Stepwise redesign of a nanobody against a bacterial 7,8-dihydroneopterin aldolase

The target was 7,8-dihydroneopterin aldolase from Opitutaceae, an enzyme of folate biosynthesis; the chain used here may be one domain of it. The binder was a nanobody of 122 residues, numbered sequentially along the chain shown. No structure or binding effect described here was measured; all of them were computed.

Target sequence: MSTDSITLSRMRFHSCHGALPEEKTRPQPWEVTVTLELPLDEAGRTDDLEKTIDYRRIHEAARAVMEGPPVNLVETLACRIAEDLLRAFAQVRAVSVDVTKLKPPVDFDFDGLKARVRRERK

Starting nanobody sequence: QVQLQESGGGSVQAGGSLTLSCAASGYPFSIYDTGWFRQAPGKENEGVAAIIAFGRDTTYADSVKGRFTISRDNAKDTVYLRMNSLKPEDTAIYYCASAVKFKLKPDTVEYWGQGTQVTVSS

This is the structural model for those sequences.
């Protein structure tokens, strides 16, 4: 049986994360995508807000981490968002989080650094 | 470890004021609704006030409307209950409570605090 999901795509933030000292005080562009895997059949059948997840709370979970205290790693941001979402929403079977550092401070010509994490409810 | 720690309780004369605080830790506070319940001697738990995670939406029991104000400070992971025009019937143990969907009913609460005593004398 396929797994239903809700996705908030490419939420944009300007935040101070990174291992270099200047990265902790100078905002950089970031993108975050969150996918929550949960059954949607009851919400879709009943048109009942109480049967789904308020996407504003999904955005707030991402915002709280991305606009919170600076961290070193893209991986840290993705892991924290995923763990917070899985804790908050008992009906969610799995969470996938993509965090993209759009302009890392390197000379390479590429479209940024992305970490993707997935956490399942066990 | 989830912890809700109340403070600010005490004794006051009727007509006086108190401000209760609830410091939260161990969970993603910013995506949870938070509020206050109270239990007077020999009475059932009563929902007092709630504030949602985002926006400024608040809910109050009819018995405290106009006298009590709930607020939150996300920088300190803290919720406040400012209680004015206190009456002897406000005497109770006050409990901080938190849940993703908060409805001022005890069965909706996910996390409870330890309680703080408020005593209002005639």
């Amino acid at each position: 049986m396929s797994t239903d999901s809700i996705t908030l795509s490419r939420m944009r933030f300007h935040s101070c994360h990174g291992a270099l000292p200047e990265e902790k005080t100078r905002p950089q562009p970031w993108e975050v995508t969150v996918t929550l895997e949960l059954p949607l059949d009851e919400a879709g059948r009943t048109d009942d807000l109480e049967k789904t997840i308020d996407y504003r709370r999904i955005h707030e979970a991402a915002r709280a981490v991305m606009e919170g205290p600076p961290v070193n790693l893209v991986e840290t941001l993705a892991c924290r968002i995923a763990e917070d979402l899985l804790r908050a929403f008992a009906q969610v079977r799995a969470v996938s989080v993509d965090v993209t550092k759009l302009k890392p401070p390197v000379d390479f010509d590429f479209d940024g650094l992305k970490a993707r994490v997935r956490r399942e409810r066990k | 470890q989830v912890q809700l720690q109340e403070s600010g309780g005490g004794s006051v004369q009727a007509g006086g004021s108190l401000t209760l605080s609830c410091a939260a830790s161990g969970y993603p506070f910013s995506i949870y609704d938070t509020g206050w319940f109270r239990q007077a001697p020999g009475k059932e738990n009563e929902g007092v006030a709630a504030i949602i995670a985002f926006g400024r939406d608040t809910t109050y029991a009819d018995s405290v409307k106009g006298r009590f104000t709930i607020s939150r400070d996300n920088a300190k992971d803290t919720v406040y209950l400012r209680m004015n025009s206190l009456k002897p019937e406000d005497t109770a143990i006050y409990y901080c409570a938190s849940a993703v969907k908060f409805k001022l009913k005890p069965d909706t609460v996910e996390y409870w605090g330890q309680g703080t005593q408020v005593t209002v004398s005639s």

The site was mostly helical and strongly charged. Its helices supplied Arg56, Arg57, Glu60, Ala61, Arg63, Ala64, Asp84, Arg87 and Ala88, and its loops supplied Glu50, Asp54 and Phe89. In the starting model, the binder's CDR1 covered much of this surface. The backbone of Gly26 hydrogen-bonded to target Arg87, Pro28 lay against Asp84, Ser30 hydrogen-bonded to Glu60, Ile31 sat over Glu60, Ala61 and Ala88, Tyr32 rested on Ala88, and Asp33 formed a salt bridge with Arg57. In CDR2, Phe54 covered Arg56 and Arg57. In CDR3, Val100 met Ala88 and Phe89 while its backbone hydrogen-bonded to Arg57, and Lys101 paired with Glu50.

1. The first step combined two CDR3 substitutions, K101D and Y111H. The pair was predicted to impair binding, so the starting design remained the current lead. Lys101 had formed a salt bridge and a hydrogen bond with target Glu50, while Tyr111 had only grazed Arg87. The variant's interface was not modelled confidently enough to read new contacts. Asp101 would probably have put a negative charge near the negative Glu50.

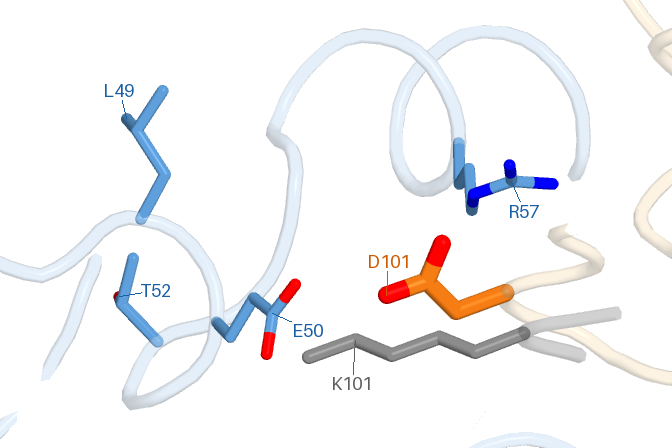
K101D in close-up, with the old side chain gray, the new one orange and target residues Leu49, Glu50, Thr52 and Arg57 blue. These views use one predicted model apiece and draw its polar contacts as dashes; the discussion ignores those that don't recur across predictions.

2. This step made two neighboring CDR2 substitutions, F54I and G55D. The variant came out ahead in the prediction and became the current lead. Phe54 had covered target Arg56 and Arg57; Ile54 kept both contacts and added Glu60. Gly55 had no steady partner, and Asp55 made only a light contact with Arg56, though its negative charge plausibly suited that arginine. The backbone hydrogen bond from Gly26 to Arg87 was lost.

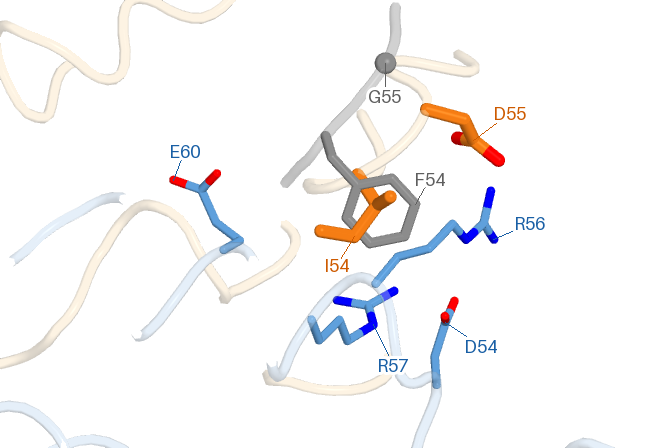
F54I and G55D beside target residues Asp54, Arg56, Arg57 and Glu60.

3. Next came three CDR1 substitutions, P28F, S30D and Y32F, with D55N in CDR2. The set was a far poorer predicted binder, and the lead did not change. Before the step, Pro28 touched target Asp84, Ser30 hydrogen-bonded to Glu60, Tyr32 rested on Ala88 and Asp55 brushed Arg56. No reliable placement emerged afterward. One likely problem was Asp30, which would have brought negative charge toward Glu60.

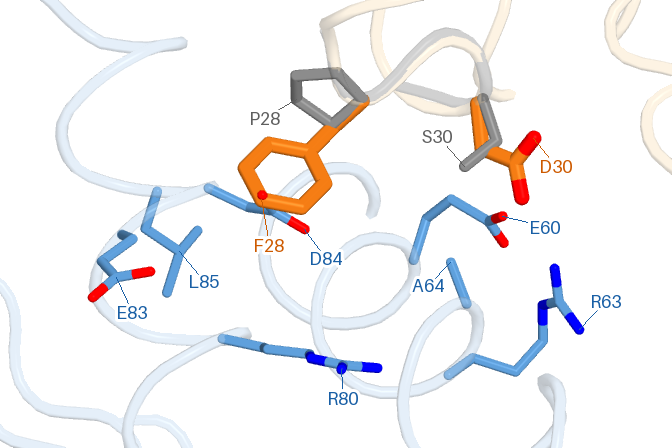
P28F and S30D laid onto the earlier design's pose, with target residues Glu60, Arg63, Ala64, Arg80, Glu83, Asp84 and Leu85.

4. The substitutions here were P28T in CDR1 and V100A in CDR3. Together they were predicted to destabilize the complex, and the lead stood. Thr28 replaced proline's contact with a hydrogen bond to the same target residue, Asp84. Ala100 kept the backbone hydrogen bond to Arg57 and the contact with Ala88 but lost Phe89, perhaps because its side chain is smaller. A hydrogen bond from binder Tyr111 to Arg87 also disappeared.

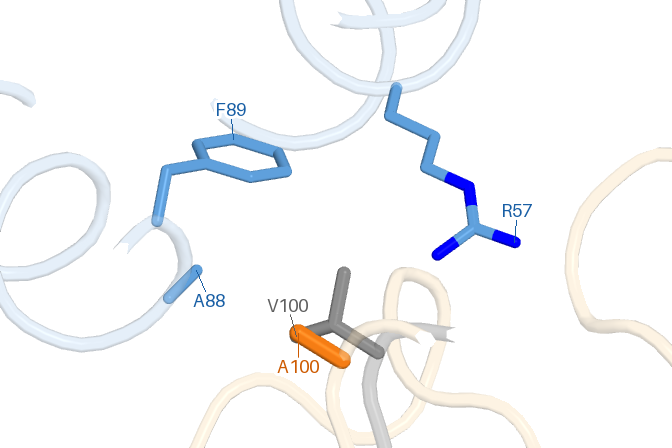
V100A beside target residues Arg57, Ala88 and Phe89.

5. Four substitutions were combined: S30T in CDR1 and K101N, T108S and E110Q in CDR3. This variant was predicted to improve binding and took over as the current lead. Thr30 preserved the hydrogen bond and packing at target Glu60. Asn101 gave up lysine's salt bridge with Glu50 but kept a hydrogen bond to it. Position 108 had no steady contact before or after. Gln110, previously an idle glutamate, hydrogen-bonded to the backbone of Ala88. Gly26 regained its backbone bond to Arg87, whereas Ile31 lost Ala88 and Tyr111 lost its bond to Arg87. The new polar contacts may have outweighed the losses, but the four changes cannot be separated.

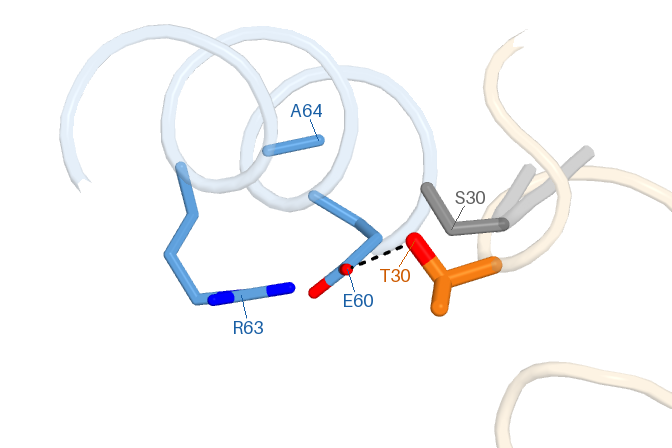
S30T beside target residues Glu60, Arg63 and Ala64.

6. One substitution in CDR1, Y32R, was paired with one in CDR3, N101S. The result was a far poorer predicted binder, and the lead was kept. Tyr32 had rested on target Ala88, and Asn101 had hydrogen-bonded to Glu50. The new interface could not be read with confidence. Arg32 would likely have placed a positive charge close to Arg87, next to Ala88 in the chain.

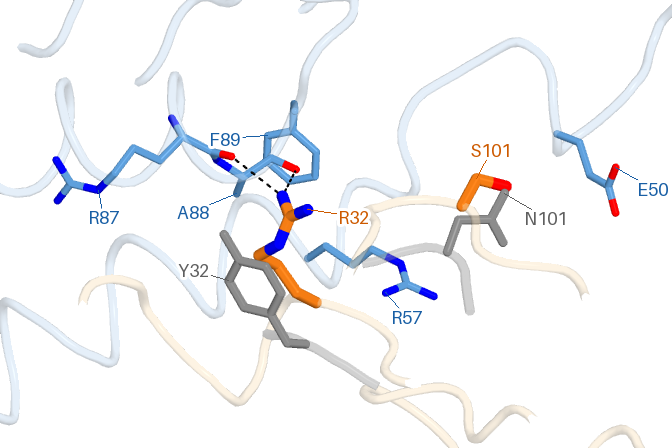
Y32R and N101S beside target residues Glu50, Arg57, Arg87, Ala88 and Phe89.

7. This step joined P28N and I31K in CDR1 to N101Y and K103N in CDR3. Binding was predicted to be severely impaired, leaving the lead in place. In the lead, Pro28 lay on target Asp84, Ile31 covered Glu60 and Ala61 while its backbone bonded to Arg57, and both Asn101 and Lys103 engaged Glu50, the latter through a salt bridge. The model offered no dependable contacts for the replacements. Losing the positive charge of Lys103 probably removed that salt bridge.

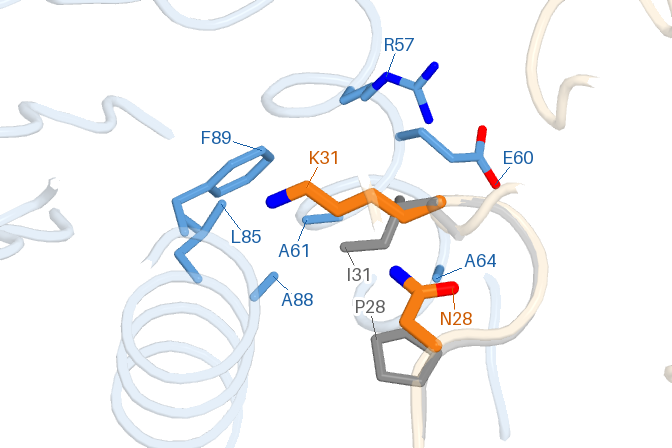
P28N and I31K laid onto the earlier design's pose, with target residues Arg57, Glu60, Ala61, Ala64, Leu85, Ala88 and Phe89.

8. Two CDR3 substitutions were made, V100A and F102L. The pair was predicted to stabilize the complex and became the current lead. Ala100 retained everything valine had done: the backbone hydrogen bond to target Arg57 and the contacts with Ala88 and Phe89. Neither Phe102 nor Leu102 had a steady target contact, and the backbone bond from Ile31 to Arg57 was lost. The listed contacts therefore do not explain the gain.

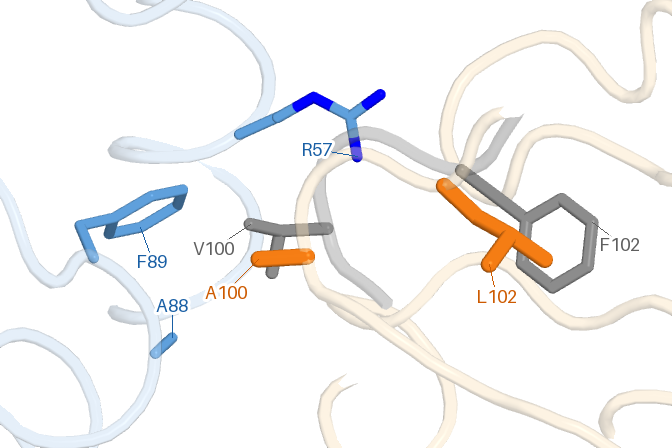
V100A and F102L beside target residues Arg57, Ala88 and Phe89.

9. The substitutions were G26E and T30V in CDR1, with N101I and Y111F in CDR3. They came out behind in the prediction, so the lead was retained. Glu26 lost the backbone hydrogen bond to target Arg87 and only skimmed it. Val30 lost the hydrogen bond to Glu60, as expected for a side chain without a polar group. Ile101 exchanged its bond with Glu50 for packing on Arg57 and Phe89, while position 111 still grazed Arg87.

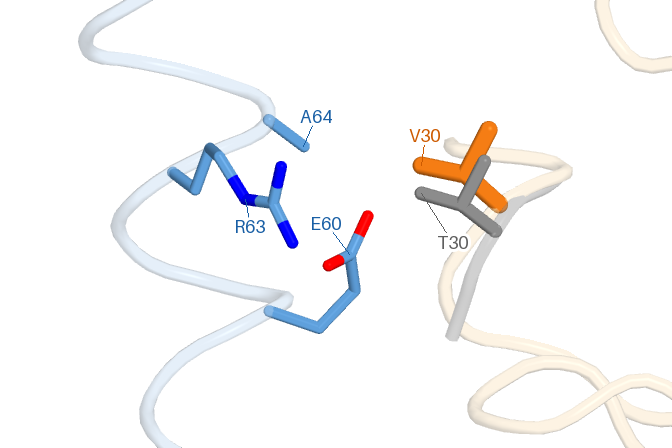
T30V beside target residues Glu60, Arg63 and Ala64.

10. Adjacent CDR1 residues were replaced through I31P and Y32W. The variant was predicted to bind far less well, and the lead carried on. Ile31 had covered target Glu60 and Ala61, and Tyr32 had rested on Ala88. No trustworthy new contacts were available. Proline may have strained the loop, since it restricts the backbone.

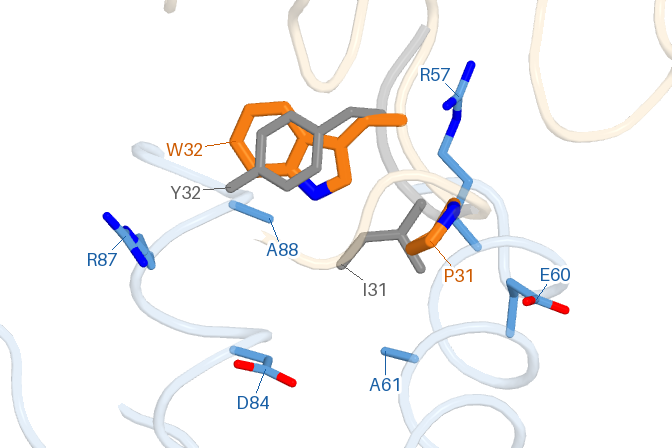
I31P and Y32W laid onto the earlier design's pose, with target residues Arg57, Glu60, Ala61, Asp84, Arg87 and Ala88.

11. Y32F in CDR1 was combined with I54E in CDR2. The prediction put this pair far behind, and the lead was unchanged. Tyr32 had touched target Ala88, while Ile54 had packed against Arg56 and Arg57. The replacements had no confident placement. Glutamate's charge could in principle have attracted those arginines, so charge alone does not account for the result.

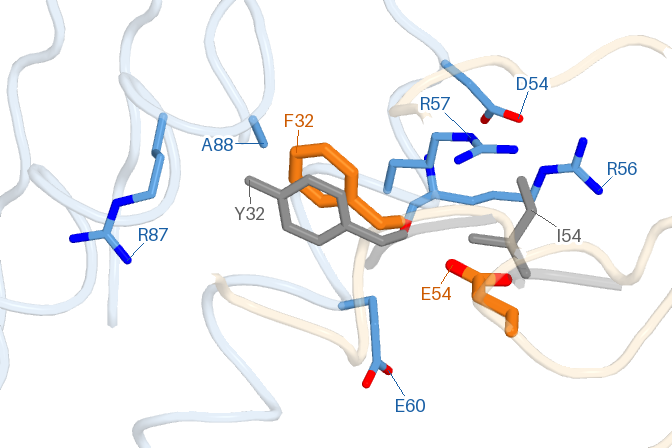
Y32F and I54E beside target residues Asp54, Arg56, Arg57, Glu60, Arg87 and Ala88.

12. This step brought together T30S and Y32F in CDR1, D55E in CDR2 and Q110R in CDR3. The combination was predicted to destabilize the complex greatly, and the lead remained. Ser30 kept the hydrogen bond to target Glu60 but lost the packing there; Phe32 still rested on Ala88. Glu55 gained a salt bridge with Arg56, and Arg110 a hydrogen bond to the backbone of Arg87. Ala100, however, lost Ala88 and Phe89. That lost nonpolar packing may have mattered more than the new polar contacts.

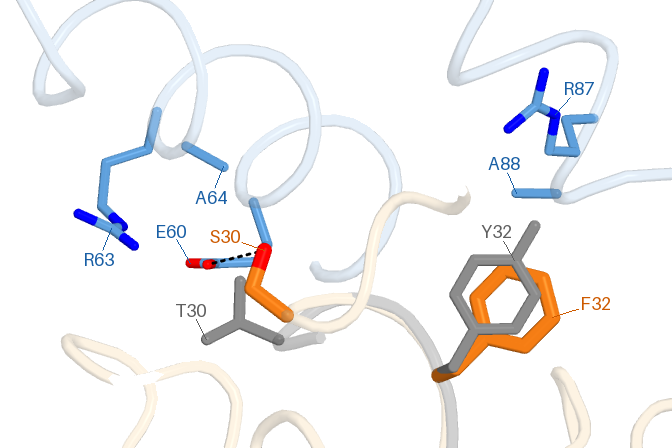
T30S and Y32F beside target residues Glu60, Arg63, Ala64, Arg87 and Ala88.

13. G26D in CDR1 was tried with N101R in CDR3. The pair was a far poorer predicted binder, and the lead held. Arg101 gained a salt bridge, packing and a backbone-directed hydrogen bond at target Glu50, while Asp26 lost the backbone bond to Arg87 and only brushed it. The contacts do not fully explain so large a drop.

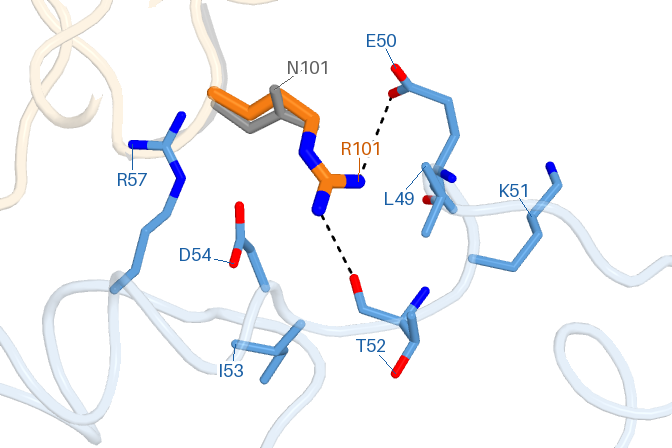
N101R beside target residues Leu49, Glu50, Lys51, Thr52, Ile53, Asp54 and Arg57.

14. Four substitutions spanned the three loops: T30K, I54W, N101Y and Q110I. Together they were expected to hurt binding badly, and the lead was not replaced. Thr30 and Asn101 had hydrogen-bonded to target Glu60 and Glu50, Ile54 had covered Arg56 and Arg57, and Gln110 had lightly touched Arg87 and Ala88. No new contact could be assigned confidently. Bulky Trp54 may have fitted poorly where isoleucine had sat.

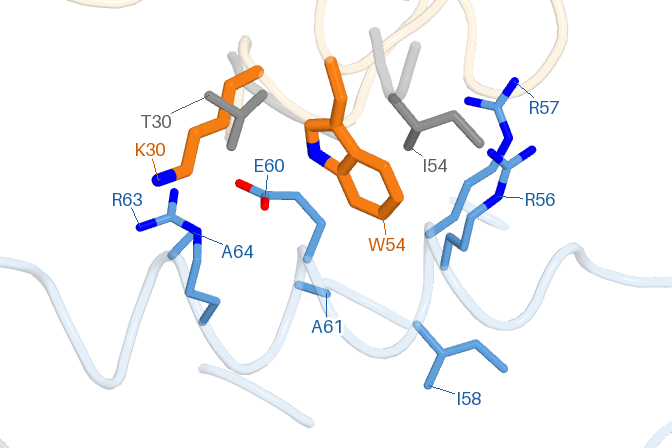
T30K and I54W laid onto the earlier design's pose, with target residues Arg56, Arg57, Ile58, Glu60, Ala61, Arg63 and Ala64.

15. D33P in CDR1 was paired with I52Y in CDR2. Predicted binding was greatly impaired, and the lead was kept. Asp33 had formed a salt bridge with target Arg57, and Ile52 had lightly touched the same residue. The variant yielded no confident interface. Proline cannot supply aspartate's negative charge, a likely part of the loss.

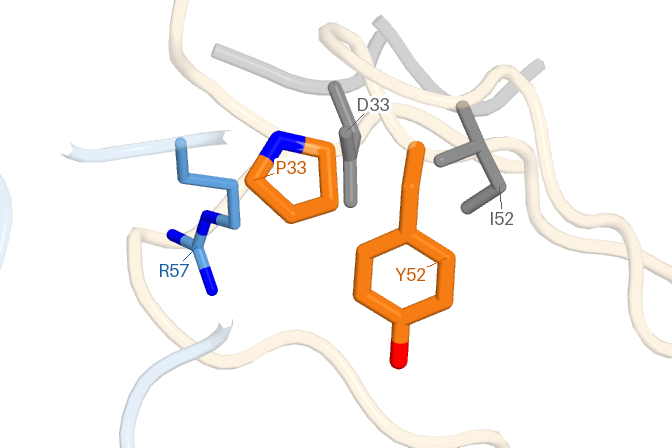
D33P and I52Y beside target residue Arg57.

16. Two CDR1 substitutions, P28Y and D33S, were made together. This variant came out far behind in the prediction, and the lead was unchanged. Pro28 had lain on target Asp84, and Asp33 had paired with Arg57. The replacement contacts could not be resolved. Serine is uncharged, so the salt bridge to Arg57 was probably lost.

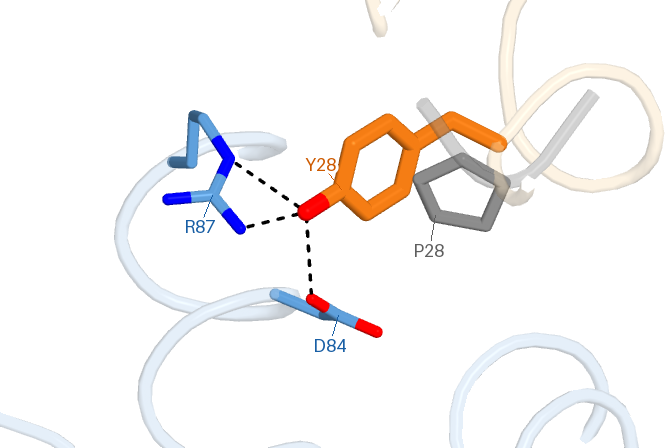
P28Y beside target residues Asp84 and Arg87.

The overall best was the lead from step 8. It was a far better predicted binder than the starting design, with a moderately confident modelled interface. It carried S30T, F54I, G55D, V100A, K101N, F102L, T108S and E110Q.

Final nanobody sequence: QVQLQESGGGSVQAGGSLTLSCAASGYPFTIYDTGWFRQAPGKENEGVAAIIAIDRDTTYADSVKGRFTISRDNAKDTVYLRMNSLKPEDTAIYYCASAANLKLKPDSVQYWGQGTQVTVSS

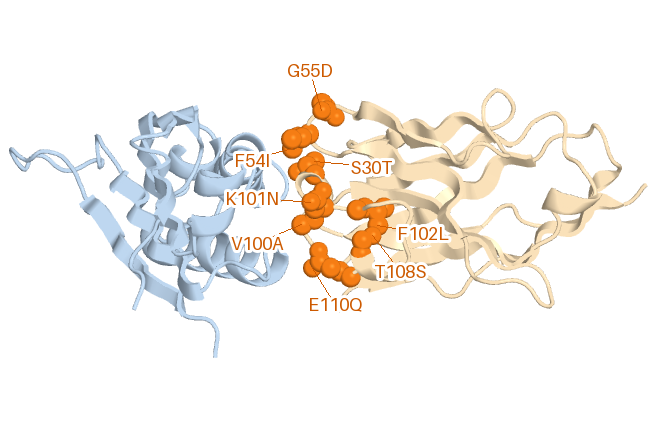
The whole final complex, with the target pale blue, the binder pale orange and the side chains that differ from the start shown as orange spheres.

What this target wants from a binder

Every step changed at least two residues, so these lessons describe what the predictions favor, not proven single effects.

In CDR1, the predictions favor Gly26, whose backbone reaches target Arg87; both acidic replacements lost that bond. They favor Pro28 against Asp84, a small polar Thr30 at Glu60, nonpolar Ile31 over Glu60 and Ala61, and Tyr32 on Ala88. Asp33 suits Arg57 because their charges are opposite, and both uncharged replacements fell in sets that scored far behind.

In CDR2, a medium-sized nonpolar residue such as Ile54 is favored over Arg56 and Arg57, with Asp55 alongside. In CDR3, small Ala100 can serve Ala88 and Phe89, although V100A appeared in both a losing and a winning pair. Asn101 and Lys103 together suit Glu50, and Gln110 fits near Arg87 and Ala88.

The predictions advise against acidic residues facing Glu50 or Glu60, and against replacing Tyr32, even with phenylalanine, though every such test included other changes. They also caution that an added salt bridge is no guarantee: Glu55 and Arg101 each gained one in variants predicted to bind far less well.